The target is the Nmd3 N-terminal domain-containing protein from Nitrospirota, or possibly one domain of it: MKPMNKPYQLQYKKKTASSDAYIPRGASQVSVCERCHAVYRNKRWYADEKMYDGTVKSPGISKILCPACLKIRDNFPGGIVTLKGSYVESHRQELLNLIRNEEDRARGFNPLERIISVRENGFGALIVSTTNEKLAQRLGRAIKKAFHGEVNYKWSHDNKLVRVDCEKAA

The binder is an 80-residue miniprotein, and the starting design reads: GLEEFKELDKKAFELLVKAYKAAAKSGEEAMDFYSYLLDRYKKIRYEFAKEGQDDPDALREAIEELKDLILFLEDFIENQ

Co-folded model of the target and the binder:
């Protein structure tokens, strides 16, 4: 059975995601992020300090902020994960470790997937903001597997934002 | 390589069919999220067609993106 959205071939050939504002425009083919040392080349970002050291002094490169560092600076999330339920208080350190581990795993394949913030509201919920919606989804998956709660995903087309609600009463 | 991409692409497509059926039974909010996942798939295919057979980094990225998408499709289907 074929996907129902065959007309979307024209759409995705000609559409860029709303994150275009965070793609380096006017940058050279080779750029470095002056904050996190990610390297942009071949239309990709790499987290590799050896590559950074070999690139940073080359003539003609641009020194910019990568899309992730821009989103962190501007507090402009691609994903928001909300953790609710009594398990949050009782497993706080385990949850914080899980969140850090998922960000570390993301470094292995996409340096732009970063945590912006982890906040606790006044009702015992943890609110995790991510630069990229994919990291938020992976957090939701990892939390569901660890705690067997309910996970709900919502997509906001206008904001290009995934909201992930993780809830468990006990 | 190219054989791994083809295997993952076939699996992702089969999961997209299942995800569509699950979303159609669940309602409009689920269909919105399905559409997001479908757009992710279409972008992977577009980037692969553009550079994936000639650029090893593009091929590796396409494979990693498909693996990630497959996990999200499986999770989405399970949650419906």
């Amino acid at each position: 059975m074929k996907p129902m959205n065959k007309p979307y071939q024209l759409q995705y050939k000609k559409k860029t995601a709303s994150s275009d504002a965070y793609i380096p425009r006017g940058a050279s083919q080779v750029s470095v992020c002056e904050r996190c040392h990610a390297v942009y080349r071949n239309k990709r970002w790499y987290a590799d300090e050896k590559m950074y050291d070999g690139t940073v002094k080359s003539p003609g490169i641009s020194k910019i902020l990568c899309p992730a560092c821009l989103k962190i600076r501007d507090n402009f999330p691609g994903g928001i994960v909300t953790l609710k339920g009594s398990y949050v208080e009782s497993h706080r350190q385990e949850l914080l470790n899980l969140i850090r581990n998922e960000e570390d795993r993301a470094r292995g394949f996409n340096p732009l997937e970063r945590i912006i913030s982890v906040r606790e509201n006044g009702f015992g919920a943890l609110i995790v903001s991510t630069t990229n919606e994919k990291l938020a989804q992976r957090l939701g998956r990892a939390i569901k597997k660890a705690f067997h709660g309910e996970v709900n995903y919502k997509w906001s087309h206008d904001n290009k934002l995934v909201r992930v609600d993780c809830e468990k009463a006990a | 390589g190219l054989e791994e991409f083809k295997e993952l692409d076939k699996k992702a497509f089969e999961l997209l069919v299942k995800a569509y059926k699950a979303a159609a039974k669940s309602g409009e909010e689920a269909m919105d999220f399905y559409s997001y996942l479908l757009d992710r798939y279409k972008k992977i295919r577009y980037e692969f067609a553009k550079e994936g057979q000639d650029d090893p980094d593009a091929l590796r990225e396409a494979i990693e993106e498909l693996k990630d998408l497959i996990l999200f499709l499986e999770d989405f289907i399970e949650n419906q």

Structures and binding verdicts alike are computed here; none of them has been measured.

## Trial 1: Phe13 and Glu65

The starting design is the first to beat. In its helix 1, Phe13 packs against the target's Met1, Lys2 and Pro3; in helix 3, Glu65 forms a salt bridge with the target's Lys134. How would you rate tryptophan in place of Phe13 together with isoleucine in place of Glu65: positive, negative or null for affinity?

Negative, most likely, and by a large margin, so the starting design stays. The model no longer settles on a way for the binder to sit, so there are no new contacts to read. Isoleucine has no charge to offer Lys134, which may contribute, but the two replacements can't be separated.

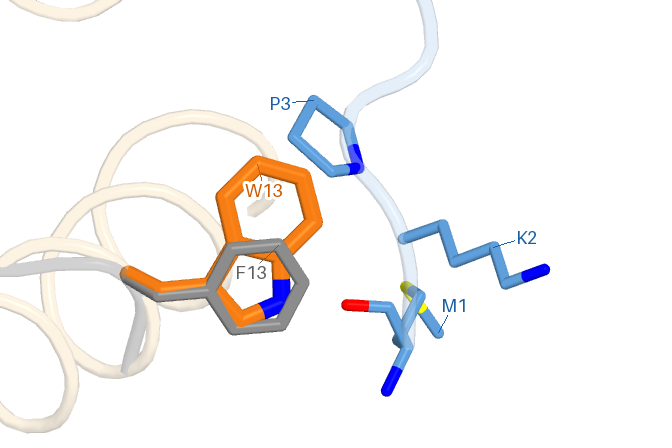
Tryptophan in place of Phe13, laid onto the earlier design's pose, with the old side chain gray, the new one orange and the target's Met1, Lys2 and Pro3 blue. In every panel, a dashed line is a polar contact in that particular model; some don't hold up in repeat predictions, and the text doesn't count them.

## Trial 2: Phe33 and Ala58

Phe33, in helix 2, packs on the target's Tyr153, Trp155 and Val162. Ala58, at helix 3, only grazes the target's Arg44. Are alanine in place of Phe33 and serine in place of Ala58 a neutral change as far as binding goes?

No, the pair is predicted to be detrimental, and the best design so far is unchanged. Ala33 keeps only Trp155. Ser58 gains a hydrogen bond to Arg44, but the pose shifts and the binder's Asp75 loses its hydrogen bond to Tyr153. The likely reason is that alanine is too small to cover the greasy surface phenylalanine covered.

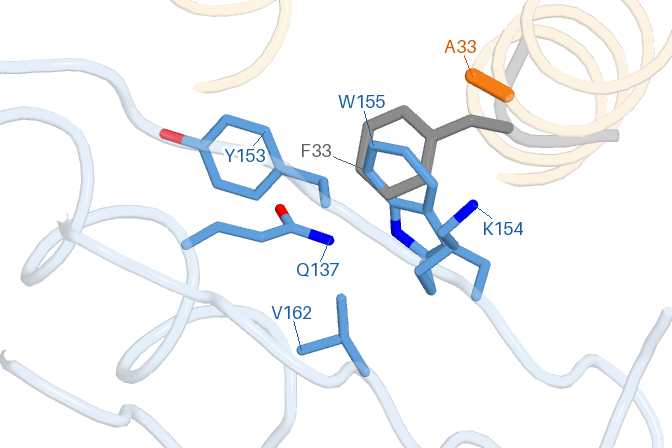
Alanine in place of Phe33, near the target's Gln137, Tyr153, Lys154, Trp155 and Val162.

## Trial 3: Asp68

Asp68, in helix 3, packs on the target's Arg138 and forms a salt bridge with it. What verdict would you give glutamate in place of Asp68 for binding the target?

Favourable: predicted binding goes up, and Glu68 is carried forward. The listed contacts are the same as before, packing and salt bridge both, though the pose shifts a little. Glutamate keeps the negative charge on a longer side chain, which may suit this arginine better, but the contacts alone don't explain the gain.

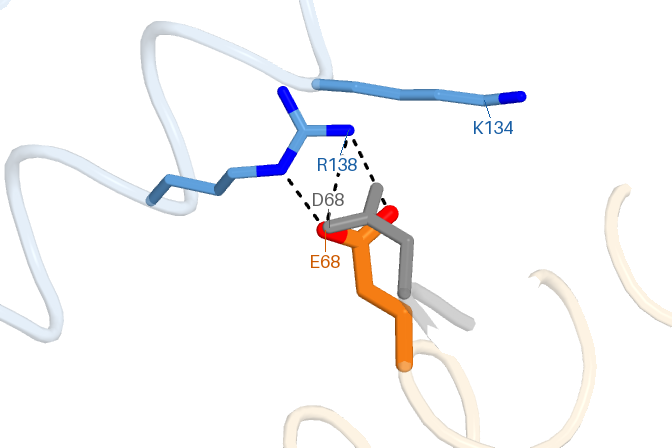
Glutamate in place of Asp68, beside the target's Lys134 and Arg138.

## Trial 4: Glu47 and Phe72

Glu47, in helix 2, has no steady contact with the target. Phe72, in helix 3, packs on the target's Gln137, Arg138 and Arg141. How do alanine in place of Glu47 and tryptophan in place of Phe72 change affinity for the target?

They probably lower it, and by a lot; the best design so far stays. Trp72 still packs on Gln137 and picks up Tyr153, but both arginines are lost and the pose shifts. The bulk of tryptophan may be more than this spot can hold. Ala47 touches nothing, though its share in the loss remains untested.

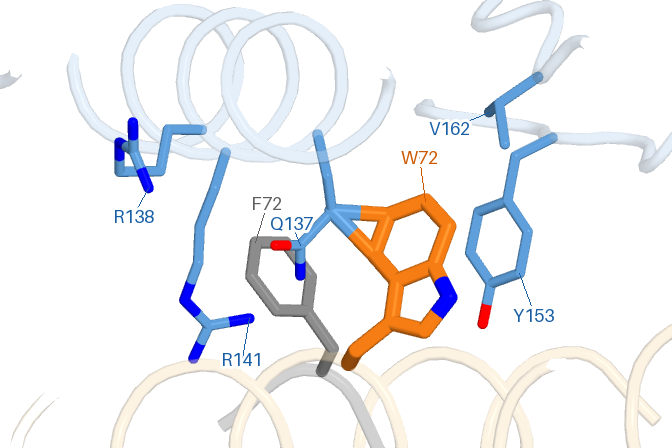
Tryptophan in place of Phe72, with the target's Gln137, Arg138, Arg141, Tyr153 and Val162.

## Trial 5: Lys43, Asp55 and Glu65

Now three replacements at once: isoleucine for Lys43 in helix 2, which has no steady target contact; glutamate for Asp55 in a loop, which just reaches the target's Arg44; and leucine for Glu65, which holds its salt bridge with Lys134. After these, how well does this binder bind?

Probably much less well than before, so nothing is carried forward. Ile43 finds packing on the target's Lys15, but Glu55 has no steady contact and Leu65 merely brushes Lys134. The shifted pose also costs Glu68 its packing on Arg138 and Phe72 its packing on Arg141. A lost charge pair at Lys134 is one plausible cause among three replacements.

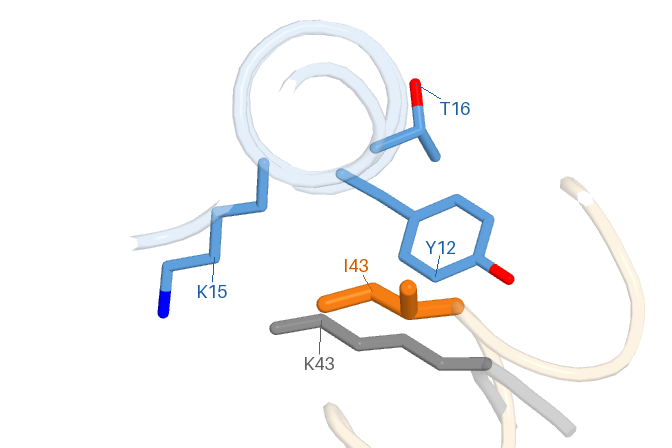
Isoleucine in place of Lys43, near the target's Tyr12, Lys15 and Thr16.

## Trial 6: Glu61 and Leu71

In helix 3, Glu61 forms a salt bridge with the target's Arg44, and Leu71 packs on the target's Arg141. Is the variant with leucine in place of Glu61 and valine in place of Leu71 an improvement over the best design so far?

No, it's predicted to be on par, and the best design so far stays. Leu61 lightly touches Arg44 and Phe109, while Val71 still packs on Arg141. The pose shifts, leaving the binder's Arg40 near Arg138, a pairing of like charges. Valine resembles leucine closely enough to make its retained contact unsurprising; why losing the salt bridge costs so little isn't clear from the contacts.

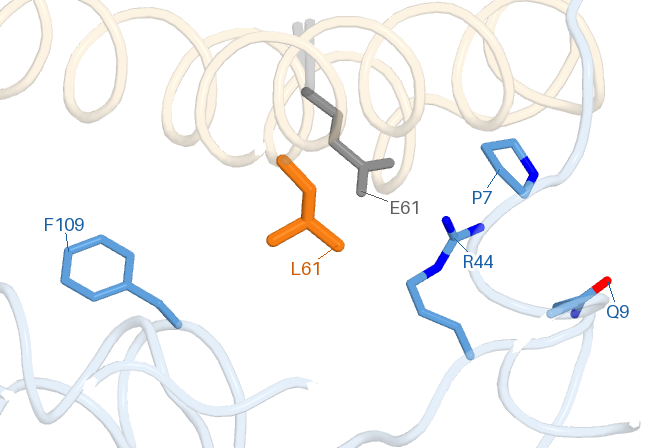
Leucine in place of Glu61, near the target's Pro7, Gln9, Arg44 and Phe109.

## Trial 7: Tyr36, Glu47 and Leu71

Tyr36, in helix 2, hydrogen-bonds to the target's Glu133 and Gln137 and packs on both, as well as on Trp155 and Val162. Glu47 touches nothing steadily, and Leu71 packs on Arg141. Rate glutamate for Tyr36, arginine for Glu47 and glutamate for Leu71: positive, negative or null?

Negative, most likely, and heavily so; the best design so far stands. The model finds no dependable placement for the binder, so no new contacts can be described. A probable contributor is the loss of the tyrosine ring, since a charged side chain is a poor substitute against Trp155 and Val162. The other two replacements may share the blame.

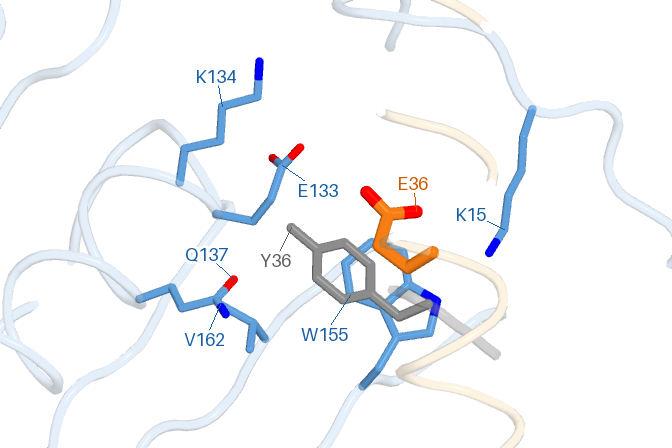
Glutamate in place of Tyr36, with the target's Lys15, Glu133, Lys134, Gln137, Trp155 and Val162.

## Trial 8: Arg40 and Glu64

Arg40, in helix 2, packs on the target's Lys134 despite their like charges and hydrogen-bonds to Gln137. Glu64, in helix 3, has no steady contact. Are leucines in place of both a neutral change as far as binding goes?

Yes, neutral by prediction, and neither is carried forward. Leu40 only skims Glu133 and Gln137, and Leu64 still has no steady contact. With the pose shifted, Phe72 gains packing on Lys134 but loses Arg141, and Glu68 no longer packs on Arg138. Perhaps removing a positive charge from beside Lys134 offsets the contacts that go with it.

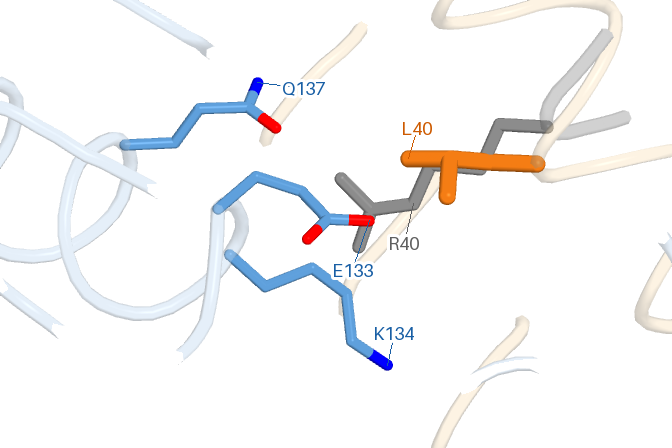
Leucine in place of Arg40, beside the target's Glu133, Lys134 and Gln137.

## Trial 9: Tyr46, Ala62 and Phe72

Binder residues Tyr46 in helix 2 and Ala62 in helix 3 have no steady target contact. Phe72 packs on Gln137, Arg138 and Arg141. What verdict would you give alanine for Tyr46, valine for Ala62 and alanine for Phe72?

Favourable: predicted binding goes up, and all three are carried forward. Ala46 and Val62 still touch nothing steadily, and Ala72 just grazes Gln137 and Arg141. In the shifted pose, Glu65 loses its salt bridge with Lys134 and Leu71 its packing on Arg141, but Glu68 gains a salt bridge with Arg141. The smaller side chain at 72 may make room for that, though the trial doesn't isolate it.

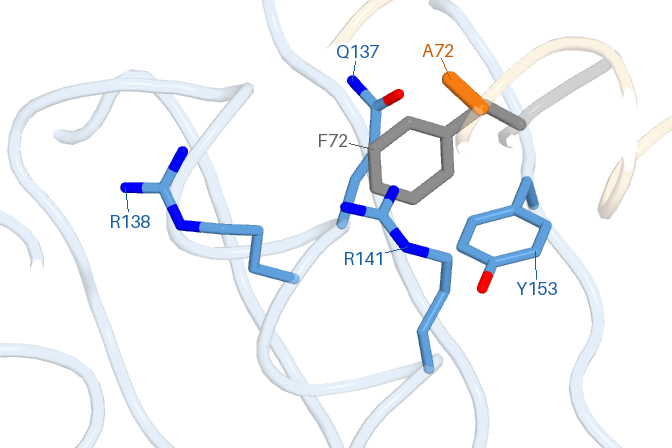
Alanine in place of Phe72, near the target's Gln137, Arg138, Arg141 and Tyr153.

## Trial 10: Lys42

Lys42, in helix 2, has no steady contact with the target. How does glycine in place of Lys42 change affinity?

It probably leaves it unchanged, and the best design so far keeps its lysine. Gly42 makes no steady contact either. The simplest reading is that this position lies away from the interface, so its side chain matters little to the target.

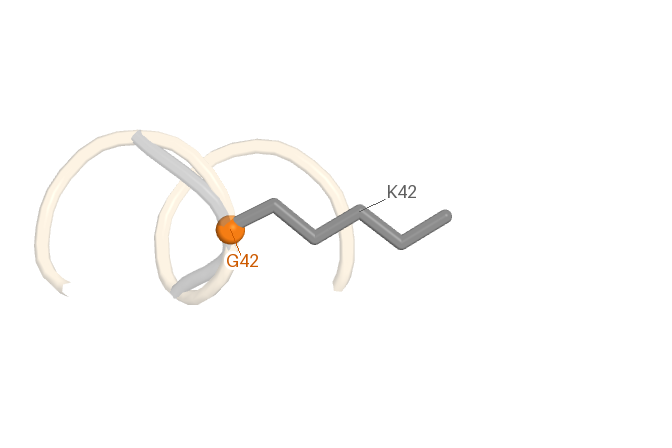
Glycine in place of Lys42, with no target residue close enough to be drawn.

## Trial 11: Phe33 and Ala72

In the best design so far, Phe33 packs on the target's Gln137, Tyr153, Lys154, Trp155 and Val162, while Ala72 lightly touches Gln137 and Arg141. After tryptophan in place of Phe33 and phenylalanine in place of Ala72, how well does this binder bind?

Probably far less well than before; neither is kept. Trp33 packs on the same five residues, and Phe72 packs on Gln137, Arg138 and Arg141. Leu71 and Asp75 also gain contacts with Arg141, by packing and by a salt bridge. Yet Tyr36 loses its hydrogen bond to Glu133, and Glu68 its salt bridge with Arg141. Added bulk may be disturbing these polar contacts, but this pair can't show which replacement is responsible.

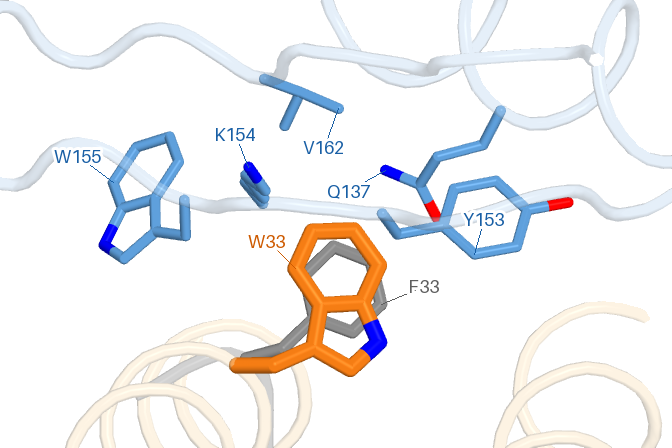
Tryptophan in place of Phe33, with the target's Gln137, Tyr153, Lys154, Trp155 and Val162.

## Trial 12: Tyr36, Asp57 and Glu65

Tyr36 has its hydrogen bonds to Glu133 and Gln137 and its packing on Trp155 and Val162. In helix 3, Asp57 brushes the target's Arg44 and Tyr46, and Glu65 brushes Lys134. Is the variant with lysine for Tyr36, tyrosine for Asp57 and leucine for Glu65 an improvement over the best design so far?

No, it's predicted to be a large step backward, and the best design so far remains. The binder's placement becomes uncertain, so the new contacts can't be read. As with glutamate at 36, a charged chain replaces an aromatic ring, which may well hurt; the other two replacements cloud the case.

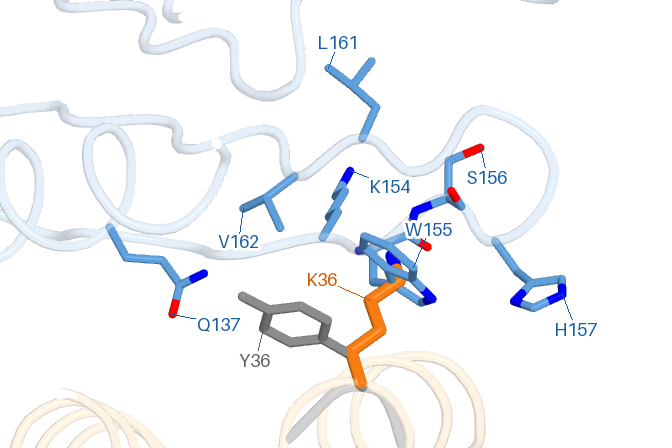
Lysine in place of Tyr36, laid onto the earlier design's pose, with the target's Gln137, Lys154, Trp155, Ser156, His157, Leu161 and Val162.

## Trial 13: Phe33, Glu51 and Ala58

Phe33 has its five packing partners, Glu51 in helix 2 forms a salt bridge with the target's Arg44, and Ala58 grazes that same arginine. Rate isoleucine for Phe33, glutamine for Glu51 and methionine for Ala58: positive, negative or null for affinity?

Negative, most likely, with a large loss, and the best design so far is untouched. Again the model gives no trustworthy pose to read contacts from. Glutamine is neutral and can't form a salt bridge with Arg44, which is one likely weakness; isoleucine's lack of a ring may be another.

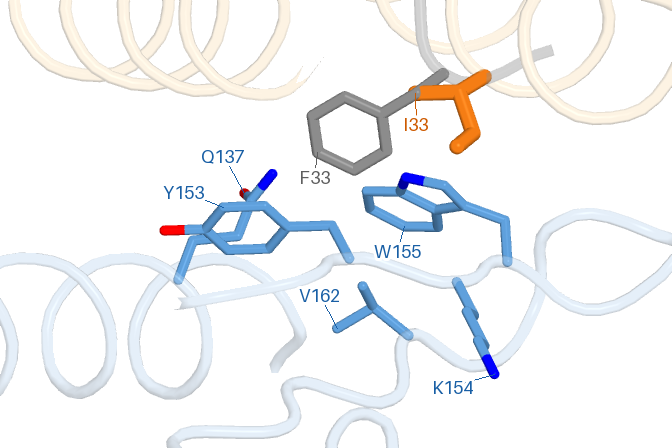
Isoleucine in place of Phe33, near the target's Gln137, Tyr153, Lys154, Trp155 and Val162.

## Trial 14: Phe33 alone

Here a single replacement is made: tryptophan in place of Phe33, which packs on Gln137, Tyr153, Lys154, Trp155 and Val162. Is it a neutral change as far as binding goes?

No, it's predicted to be strongly detrimental, and Phe33 stays. Trp33 keeps all five partners, and Leu71 gains packing on Arg141. The visible cost is next door: Tyr36 loses its hydrogen bonds to Glu133 and Gln137 and its packing on Gln137. The larger tryptophan probably shifts the binder enough to spoil tyrosine's contacts. With no other replacement present, the loss belongs to this one.

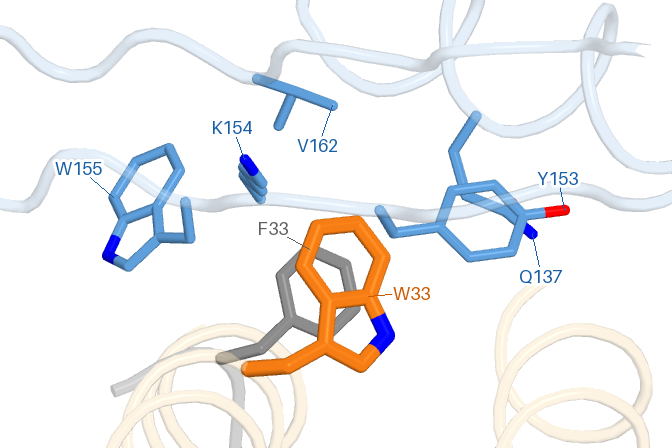
Tryptophan alone in place of Phe33, with the target's Gln137, Tyr153, Lys154, Trp155 and Val162.

## Trial 15: Lys50 and Glu64

Lys50, in helix 2, has no steady target contact, while Glu64, in helix 3, now packs on the target's Phe109. What verdict would you give glutamate in place of Lys50 and arginine in place of Glu64?

Favourable: predicted binding goes up, and both are carried forward. Glu50 now just reaches the target's Lys15, an opposite charge that may help. Arg64 still packs on Phe109 but sits near Arg138, where like charges should repel. The contacts don't say which replacement brings the gain.

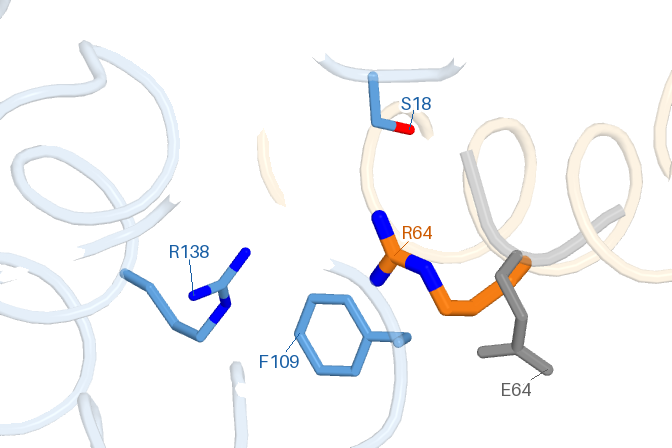
Arginine in place of Glu64, near the target's Ser18, Phe109 and Arg138.

## What this target wants from a binder

The last trial's variant is the best overall, predicted to bind far better than the starting design: GLEEFKELDKKAFELLVKAYKAAAKSGEEAMDFYSYLLDRYKKIRAEFAEEGQDDPDALREVIRELKELILALEDFIENQ

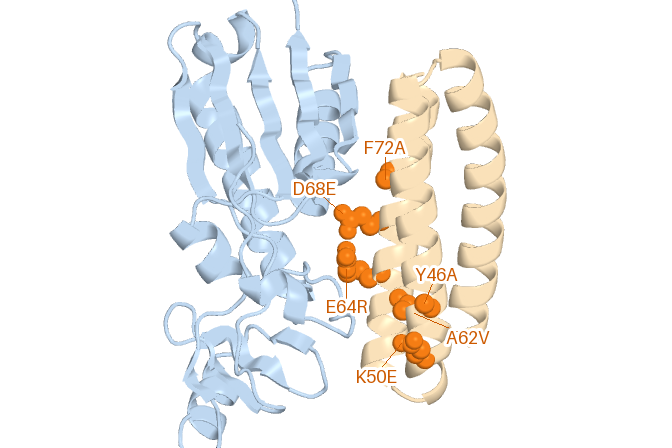
The whole final complex, with the target pale blue, the binder pale orange and the side chains that differ from the start shown as orange spheres.

The predictions favor an aromatic centre ringed by acidic side chains. At 33, phenylalanine suits the target's Gln137, Tyr153, Trp155 and Val162: alanine and isoleucine appear only in losing sets, and tryptophan loses badly even alone. At 36, tyrosine both packs and hydrogen-bonds; the charged replacements fail, though always in company.

Around that centre, the target's positive residues call for negative partners. Glu29 meets Lys154; Glu51, Asp55 and Glu61 meet Arg44; Glu68 meets Arg138 and Arg141; Asp75 and Glu78 meet Lys144. Not every pair is equally precious, since leucine at 61 comes out level alongside valine at 71. Glutamate at 65 seems worth keeping, as greasy replacements there appear only in losing sets, but its own contact with Lys134 fades in a winning design.

At 72, small looks safer than large: alanine belongs to a winning set and tryptophan to a losing one, neither tested alone. Position 42 appears free to vary. What to avoid, then, is extra bulk at 33, charge in place of the tyrosine at 36, and giving up acidic partners without testing each one singly.